Engineer: The target is beta-L-arabinobiosidase (HypBA2) from Bifidobacterium longum subsp. longum.

Target sequence: TNVDSASKSTTNVAKDADVTGTTYAEKDTNYPAKNAVDGKTVMESFWGTKGSENKTDTLNIKFKDGKQKIDDIRLYFYQSSSSQTISGYAEPANYKLEYQKDDGTWAPIADQVRTPNYAGANYNRIQFTPVETTTIRVTFTPQAGMAVGVKEIEAYNT

Starting antibody Fv: VH: QVQLVQSGAEVKKPGASVKVSCKAFGYTFTGHYLHWVRQAPGQGLEWVGWINPNSGDTNYAQKFQGRVTMTRDTSISTAYMELSRLRSDDTAVYYCARVRWGYDAFDIWGQGTMVTVSS VL: DIQMTQSPSSVSASVGDRVTIACRASQSISSYLNWYQQRPGKAPQLLIYAASSLQSGVPSRFSGSGSGTDFTLTINSLQPEDFATYYCQQSYYEPWTFGGGTKLEIK

Predicted complex (target, then binder):
Amino acid sequence: TNVDSASKSTTNVAKDADVTGTTYAEKDTNYPAKNAVDGKTVMESFWGTKGSENKTDTLNIKFKDGKQKIDDIRLYFYQSSSSQTISGYAEPANYKLEYQKDDGTWAPIADQVRTPNYAGANYNRIQFTPVETTTIRVTFTPQAGMAVGVKEIEAYNT
Amino acid sequence: QVQLVQSGAEVKKPGASVKVSCKAFGYTFTGHYLHWVRQAPGQGLEWVGWINPNSGDTNYAQKFQGRVTMTRDTSISTAYMELSRLRSDDTAVYYCARVRWGYDAFDIWGQGTMVTVSS
Amino acid sequence: DIQMTQSPSSVSASVGDRVTIACRASQSISSYLNWYQQRPGKAPQLLIYAASSLQSGVPSRFSGSGSGTDFTLTINSLQPEDFATYYCQQSYYEPWTFGGGTKLEIK
């Protein structure tokens, strides 16, 4: 989907984004929301929702360079294993992707092609009809008894 | 053509179980969640729950927890809903429906299966 | 659970009229509001998704609007085939919930 080759970028525009609109971060922990946009997909650098009393939690991503055209989001989840000391995390049961329109209201990103179609344990690629926006948000529904960890969210114009 | 085809009407006595099938045609069965929704005669629509056909994972409305089981057979692209310990107020048309990613709406519905519970 | 309040519960109107049906969520559901048409004896059919987007094959006389908590379905220039019950439905929070329905009678 080549709409404007002069403005096309292979750069992750979500890196170092403003995440202050995020609904929760685990208190007294190394798993703050900024870990989801720091450019690292390693297991120790994730945003964690453990301890949240919310039914869902939303990661809010305001691009540092203002309005961007994007058509490709990549989500990397953290999941606990029996051999790890960080317990209680699994990929979400569901996630919803939205972008902020110019009038400040939110809309679902339409026409998504997800790979995999459901939330995958680690890597998820979501391709869609390009949107122009300053801000995206992702709302996660956890699996019963689990919390959600997001190692990274990336956004591209491909 | 994309469609969902459900099994035929059932008449059951209180305390029995019923198993309704939903066969998918024209799309990749494991690529979309299937939901079940019921409608009692003359009443509105009530959500029962969903199954992820790829993993077999399910989530049920609390009202049905412990009485409903959703399963699937990916080799024949078919989902099932089993409701046990039937009561007269379980009398309803039961629908399966496919969810479209992005906007999360039921874009394809089965024709419905009438389940009647009477003594 | 999100309560969906739909009004009116029924309406009678003439062919050619404009009808508006309201749907209100008990808390914000963003734009995850869908509208379905159910003709007697038939399964529901999707009309509007994401509050305002028209499903493929649905006549342009149907439109939807709203975000957050307040949503509206509008049917312009009613046709005889529009006799049906209409349901709104939110898909933002589980359990997904439906409005109580609006029965539209054409006179």
């Amino acid at each position: 989907t080549n709409v404007d080759s002069a403005s096309k970028s292979t750069t992750n525009v979500a890196k170092d984004a403003d995440v202050t609109g995020t609904t929760y971060a685990e208190k007294d922990t190394n798993y703050p929301a900024k870990n989801a946009v720091d450019g690292k997909t390693v297991m120790e650098s994730f945003w964690g929702t453990k301890g949240s009393e919310n039914k869902t939690d939303t990661l809010n991503i305001k691009f540092k360079d203002g309005k961007q055209k994007i058509d490709d989001i990549r989500l990397y989840f953290y999941q606990s294993s029996s051999s790890q000391t960080i317990s209680g995390y699994a990929e979400p049961a569901n996630y919803k992707l939205e972008y902020q329109k110019d009038d400040g209201t939110w809309a679902p990103i339409a026409d998504q092609v997800r790979t995999p179609n459901y939330a995958g344990a680690n890597y998820n690629r979501i391709q869609f009809t390009p949107v122009e926006t300053t801000t995206i948000r992702v709302t996660f529904t956890p699996q019963a008894g689990m919390a959600v960890g997001v190692k990274e969210i990336e956004a591209y114009n491909t | 053509q994309v469609q969902l085809v459900q099994s035929g009407a059932e008449v059951k006595k209180p305390g029995a179980s019923v198993k309704v099938s939903c066969k998918a045609f024209g799309y990749t069965f494991t690529g979309h969640y299937l939901h079940w929704v019921r409608q009692a005669p003359g009443q509105g629509l009530e959500w029962v729950g969903w199954i992820n056909p790829n993993s077999g994972d399910t989530n049920y409305a609390q009202k049905f927890q412990g009485r409903v089981t959703m399963t699937r057979d990916t080799s024949i692209s078919t989902a099932y809903m089993e409701l046990s310990r039937l009561r007269s107020d379980d009398t309803a048309v039961y629908y399966c429906a496919r969810v479209r990613w992005g906007y999360d709406a039921f874009d394809i519905w089965g024709q419905g299966t009438m389940v009647t519970v009477s003594s | 659970d999100i309560q969906m309040t739909q009004s009116p519960s029924s309406v009678s109107a003439s062919v050619g009229d404009r009808v508006t049906i309201a749907c209100r969520a008990s808390q914000s559901i963003s734009s995850y509001l869908n509208w379905y048409q159910q003709r007697p004896g038939k399964a529901p059919q999707l009309l509007i998704y994401a509050a305002s987007s028209l499903q493929s094959g649905v006549p342009s006389r149907f439109s939807g609007s709203g975000s957050g908590t307040d949503f509206t379905l509008t049917i312009n220039s009613l046709q005889p085939e529009d006799f049906a019950t209409y349901y709104c439905q939110q898909s933002y929070y589980e359990p997904w919930t439906f409005g109580g329905g609006t029965k539209l009678e054409i006179k």

Analyst: Every structure and binding effect here is computed rather than measured.

Engineer: Numbering sequentially along each chain, heavy (HC) and light (LC), what does LC S53R + E94T do in the first trial?

Analyst: It is predicted to be very harmful. Neither LC Ser53 nor Glu94 has a steady target contact to lose, and the variant has no reliable docking position, so contacts don't explain the drop.

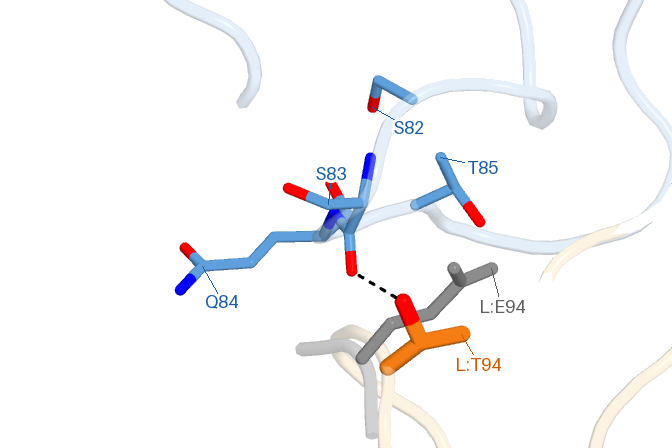
LC E94T is shown near target Ser82 to Thr85, with the previous binder overlaid on the new pose, the old side chain gray, the new orange and the target blue. In every panel, a dashed line is a polar contact in that particular model; a bond that most other predictions lack is treated as absent in the text.

Engineer: What about LC S28D + E94T?

Analyst: The calculation strongly disfavors it. LC Ser28 also lacks a steady partner, and again the variant's placement is too uncertain to interpret.

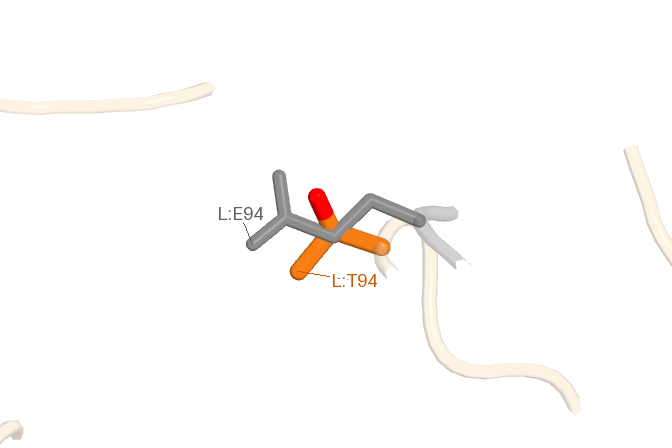
LC E94T is shown with the previous binder overlaid on the new pose and no target residue close enough to draw.

Engineer: And HC N52D + LC E94T?

Analyst: That is expected to hurt badly. HC Asn52 only grazes target Tyr118, and no dependable complex emerges with the aspartate.

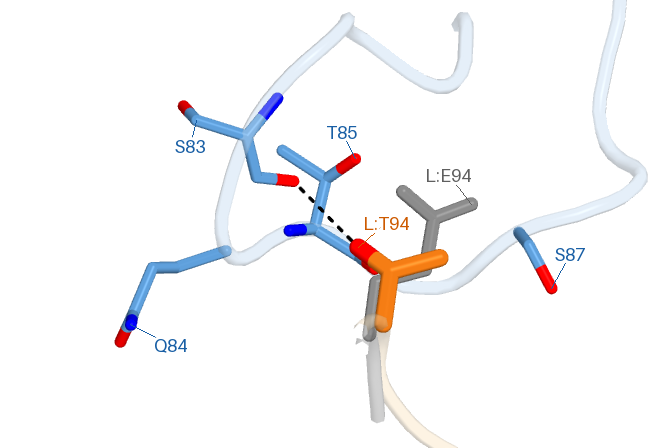
LC E94T appears near target Ser83, Gln84, Thr85 and Ser87, with the previous binder overlaid on the new pose.

Engineer: How does LC S28Y + E94T fare?

Analyst: It is probably harmful, by the prediction, so the starting design remains the current lead. LC Tyr28 gains a hydrogen bond to target Arg137, while LC Thr94 finds no partner. E94T is a suspect in all these losses, but it never appears alone.

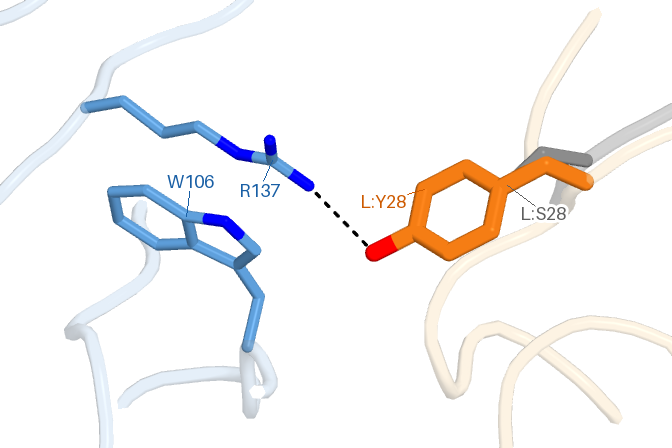
LC S28Y is shown with target Trp106 and Arg137.

Engineer: Next is HC N54D + LC Q27E + S53R + Y92W + E94Y.

Analyst: This is predicted to boost binding and becomes the current lead. In CDR-L3, LC Trp92 keeps the tyrosine's packing against target Lys96 and also reaches Thr139. Two previously idle positions make light contact, LC Tyr94 with target Asn94 and LC Arg53 with target Ala110, and LC Tyr93 now rests against target Lys55. HC Asp54 gives up the asparagine's packing on target Tyr118, and LC position 27 stays unengaged. Broader aromatic coverage may explain the gain, though no substitution is isolated.

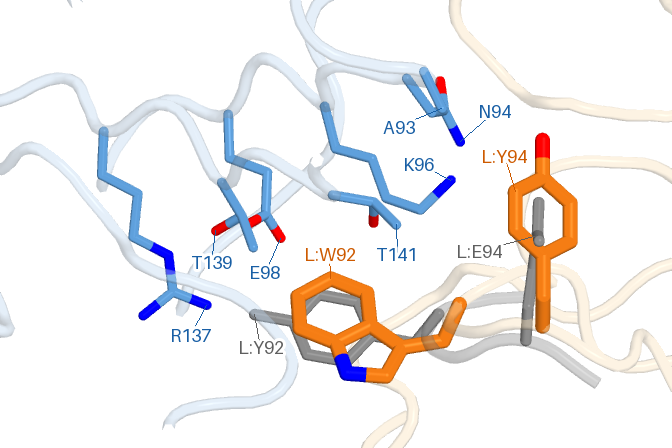
LC Y92W + E94Y is shown with target residues including Asn94, Lys96, Thr139 and Thr141.

Engineer: From there, what does HC D54I + LC S31F do?

Analyst: It is predicted to diminish binding sharply, leaving no trustworthy pose. HC Asp54 has no steady contact, while LC Ser31 brushes target Trp106 and Pro108. A phenyl ring might crowd that spot, but the isoleucine could also be responsible.

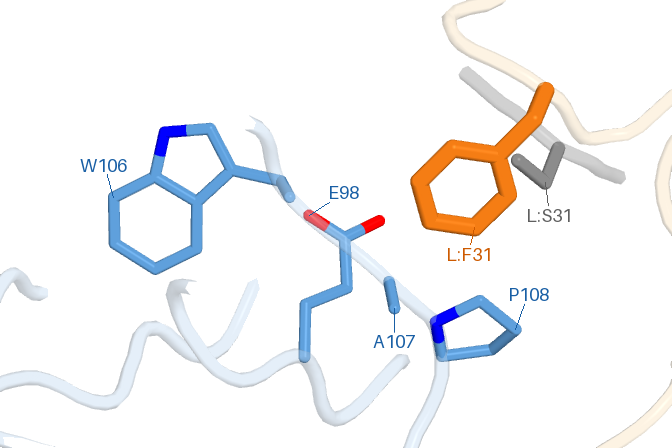
LC S31F is shown with target Glu98, Trp106, Ala107 and Pro108.

Engineer: And HC H32T + G102D + D104L + LC Y32Q?

Analyst: The set is heavily disfavored by the calculation. It removes the salt bridge from HC Asp104 to target Lys96, along with the LC Tyr32 ring that lies against target Lys96, Glu98 and Pro108. Those seem likelier causes than disturbing the faint contacts of HC His32 and Gly102, although the variant cannot be placed reliably.

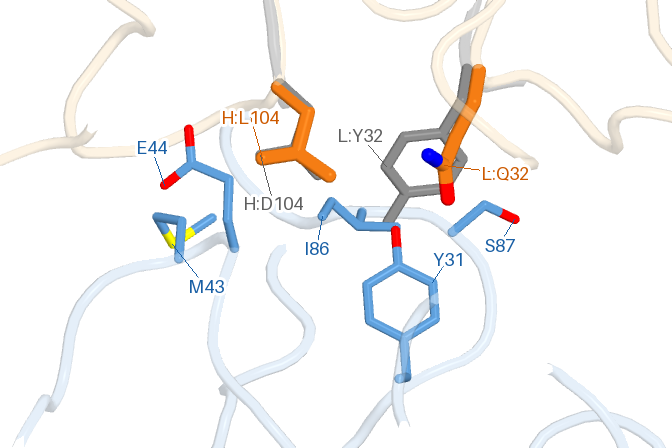
HC D104L + LC Y32Q appears with target Tyr31, Met43, Glu44, Ile86 and Ser87, with the previous binder overlaid on the new pose.

Engineer: What happens with HC D54N + R100P?

Analyst: It is predicted to be harmless but no improvement, so the current lead stays. The restored HC Asn54 grazes target Asn117. Proline loses the arginine's slight contact with target Asp111, and HC Tyr103 stops packing against target Pro108. The arginine appears dispensable in this design.

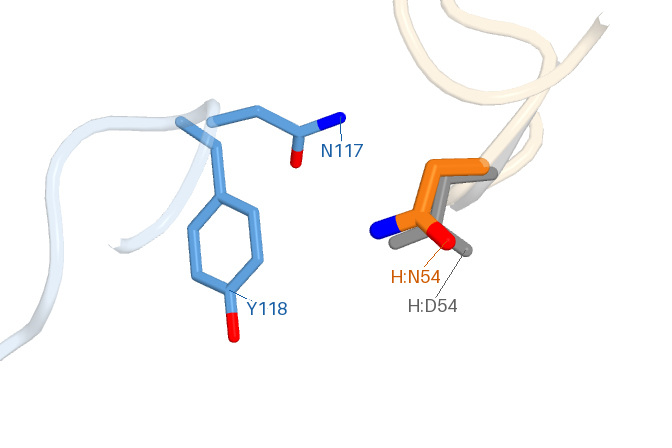
HC D54N is shown with target Asn117 and Tyr118, with the previous binder overlaid on the new pose.

Engineer: How about HC D54N + D57N + R100Y + LC Y93T + W96Y?

Analyst: The calculation strongly favors it, and it becomes the current lead. Where neither aspartate had a steady contact, HC Asn54 packs against and hydrogen-bonds to target Tyr118, and HC Asn57 bonds to target Gln143. Neutral amides, which both donate and accept hydrogen bonds, may suit these uncharged partners. HC Tyr100 has no steady partner.

LC Thr93 only skims target Lys55 and Thr56, where the tyrosine packed, and LC Tyr96 newly brushes target Asn94 and Lys96. Nearby, hydrogen bonds form from the LC Trp92 backbone to target Lys96 and from LC Tyr94 to target Lys55 and Asn94, suggesting that CDR-L3 settles better. The HC Asp104 salt bridge is lost, so it seems not to be essential. Credit belongs to the whole set.

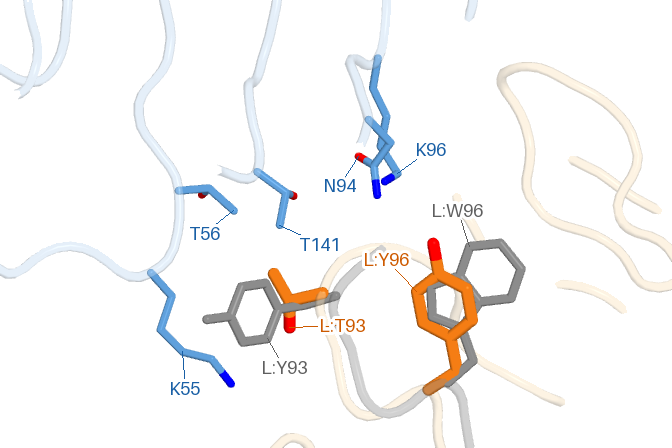
LC Y93T + W96Y is shown with target Lys55, Thr56, Asn94, Lys96 and Thr141.

Engineer: What does HC Y100W + G102A do to that design?

Analyst: It is expected to hurt slightly and is dropped. HC Ala102 packs against target Gln112, which glycine only grazed, while HC Trp100 stays unengaged. LC Tyr32 and Ala50 gain contacts, but HC Asn54 lets go of target Tyr118 and LC Trp92 loses its backbone bond, which may tip the balance.

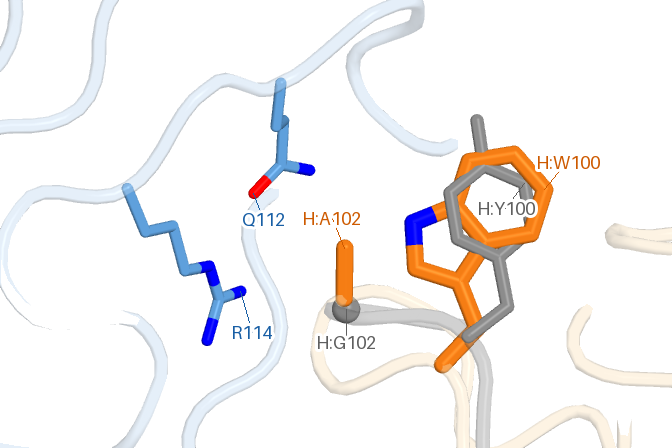
HC Y100W + G102A is shown with target Gln112 and Arg114.

Engineer: And HC N52H + W101H?

Analyst: That pair is predicted to diminish binding, so the current lead holds. HC His52 turns a faint contact with target Tyr118 into packing and bonds to the target's Asn117 backbone. HC His101 lies against target Arg114, whereas tryptophan lay against Asn117. Other hydrogen bonds appear, but those from HC Tyr33, Asn54 and Asn57 to target Ala93, Tyr118 and Gln143 vanish. The new contacts apparently don't repay the old ones.

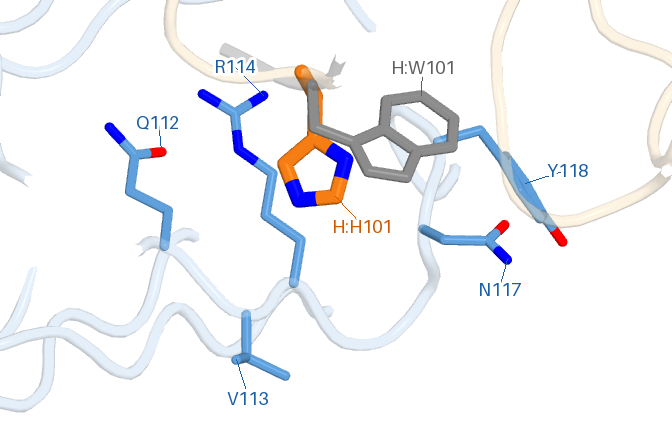
HC W101H is shown with target residues including Arg114, Asn117 and Tyr118.

Engineer: What about HC Y100W + W101H?

Analyst: It is predicted to be helpful and becomes the current lead. HC His101 keeps the packing against target Asn117 and adds Tyr118. The HC Thr30 backbone bonds to target Tyr118, and HC Tyr103 gains packing and a hydrogen bond at target Gln112. HC Trp100, like the tyrosine, has no steady contact. The smaller ring at 101 may let CDR-H3 seat better, but each substitution also appears in a disfavored pair, so context seems to matter.

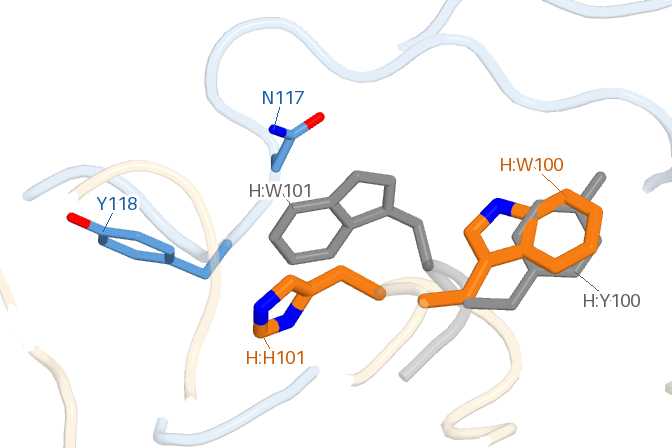
HC Y100W + W101H is shown with target Asn117 and Tyr118.

Engineer: How does HC H32Y + V99I + G102A compare?

Analyst: Predicted binding is essentially unchanged, and the set is not kept. HC Tyr32 retains the histidine's hydrogen bond to target Asn117 and adds packing, HC Ala102 firms up contact with target Gln112 and Arg114, and HC position 99 stays unengaged. The HC Asp104 salt bridge returns and the HC His101 backbone bonds to target Arg114, but HC Tyr33 loses its bond to target Ala93, perhaps offsetting those gains.

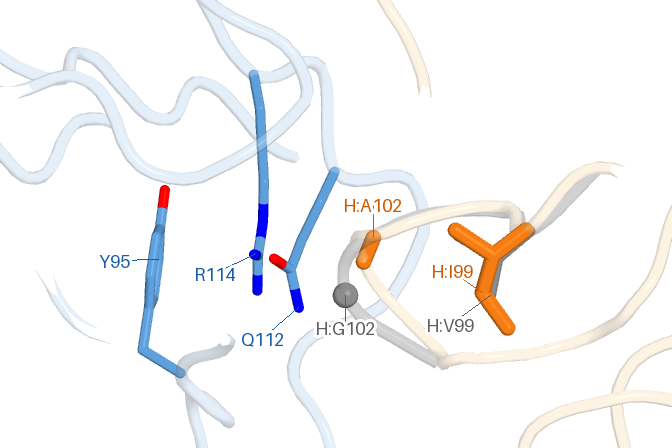
HC V99I + G102A is shown with target Tyr95, Gln112 and Arg114.

Engineer: And HC D104T + LC W92E + Y94W?

Analyst: This is expected to hurt severely, with no reliable pose. HC Asp104 makes only light contacts, but LC Trp92 covers target Lys96 and Thr139, and LC Tyr94 bonds to target Lys55 and Asn94 while resting on Thr141. Plausibly, glutamate cannot replace a broad ring, even beside a lysine, and tryptophan cannot mimic tyrosine's hydroxyl.

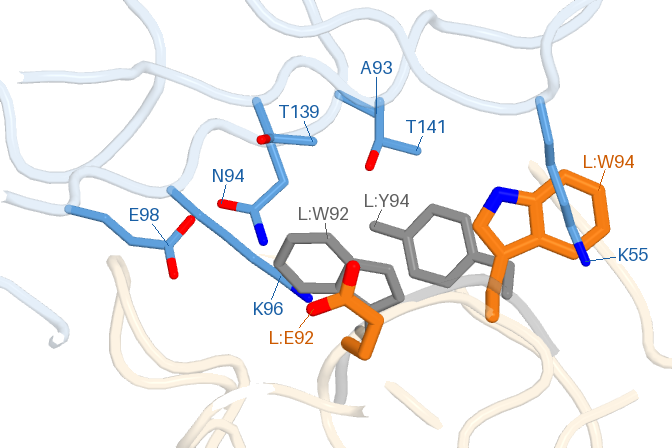
LC W92E + Y94W is shown with target residues including Lys55, Asn94, Lys96 and Thr139.

Engineer: Which design is best overall?

Analyst: The one from the HC Y100W + W101H trial, which the calculation strongly favors over the start. Altogether it carries HC D57N + R100W + W101H + LC Q27E + S53R + Y92W + Y93T + E94Y + W96Y.

Final sequence: VH: QVQLVQSGAEVKKPGASVKVSCKAFGYTFTGHYLHWVRQAPGQGLEWVGWINPNSGNTNYAQKFQGRVTMTRDTSISTAYMELSRLRSDDTAVYYCARVWHGYDAFDIWGQGTMVTVSS VL: DIQMTQSPSSVSASVGDRVTIACRASESISSYLNWYQQRPGKAPQLLIYAASRLQSGVPSRFSGSGSGTDFTLTINSLQPEDFATYYCQQSWTYPYTFGGGTKLEIK

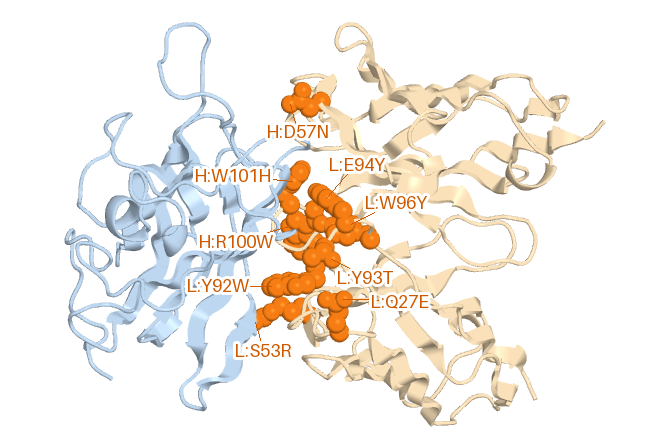
The final complex shows the target in pale blue and the binder in pale orange, with side chains that differ from the start as orange spheres.

Engineer: So what does this target want from a binder?

Analyst: The predictions favor aromatic rings across its strands: LC Tyr32 and Trp92 around target Lys96, and LC Tyr94 at target Asn94 and Thr141. Small residues, LC Ser30, Ser31 and Ala50, meet target Glu98 and Pro108. On the heavy chain, the predictions favor polar rings and amides: HC His32, Asn52 and His101 at the target's Asn117 and Tyr118 loop, HC Asn57 at target Gln143, and HC Tyr33 and Tyr103 bonding to target backbone.

They disfavor combinations that strip the rings from LC 32 or 92, put phenylalanine at LC 31, or put threonine or tryptophan at LC 94. They also give little reward for new contacts that cost existing hydrogen bonds.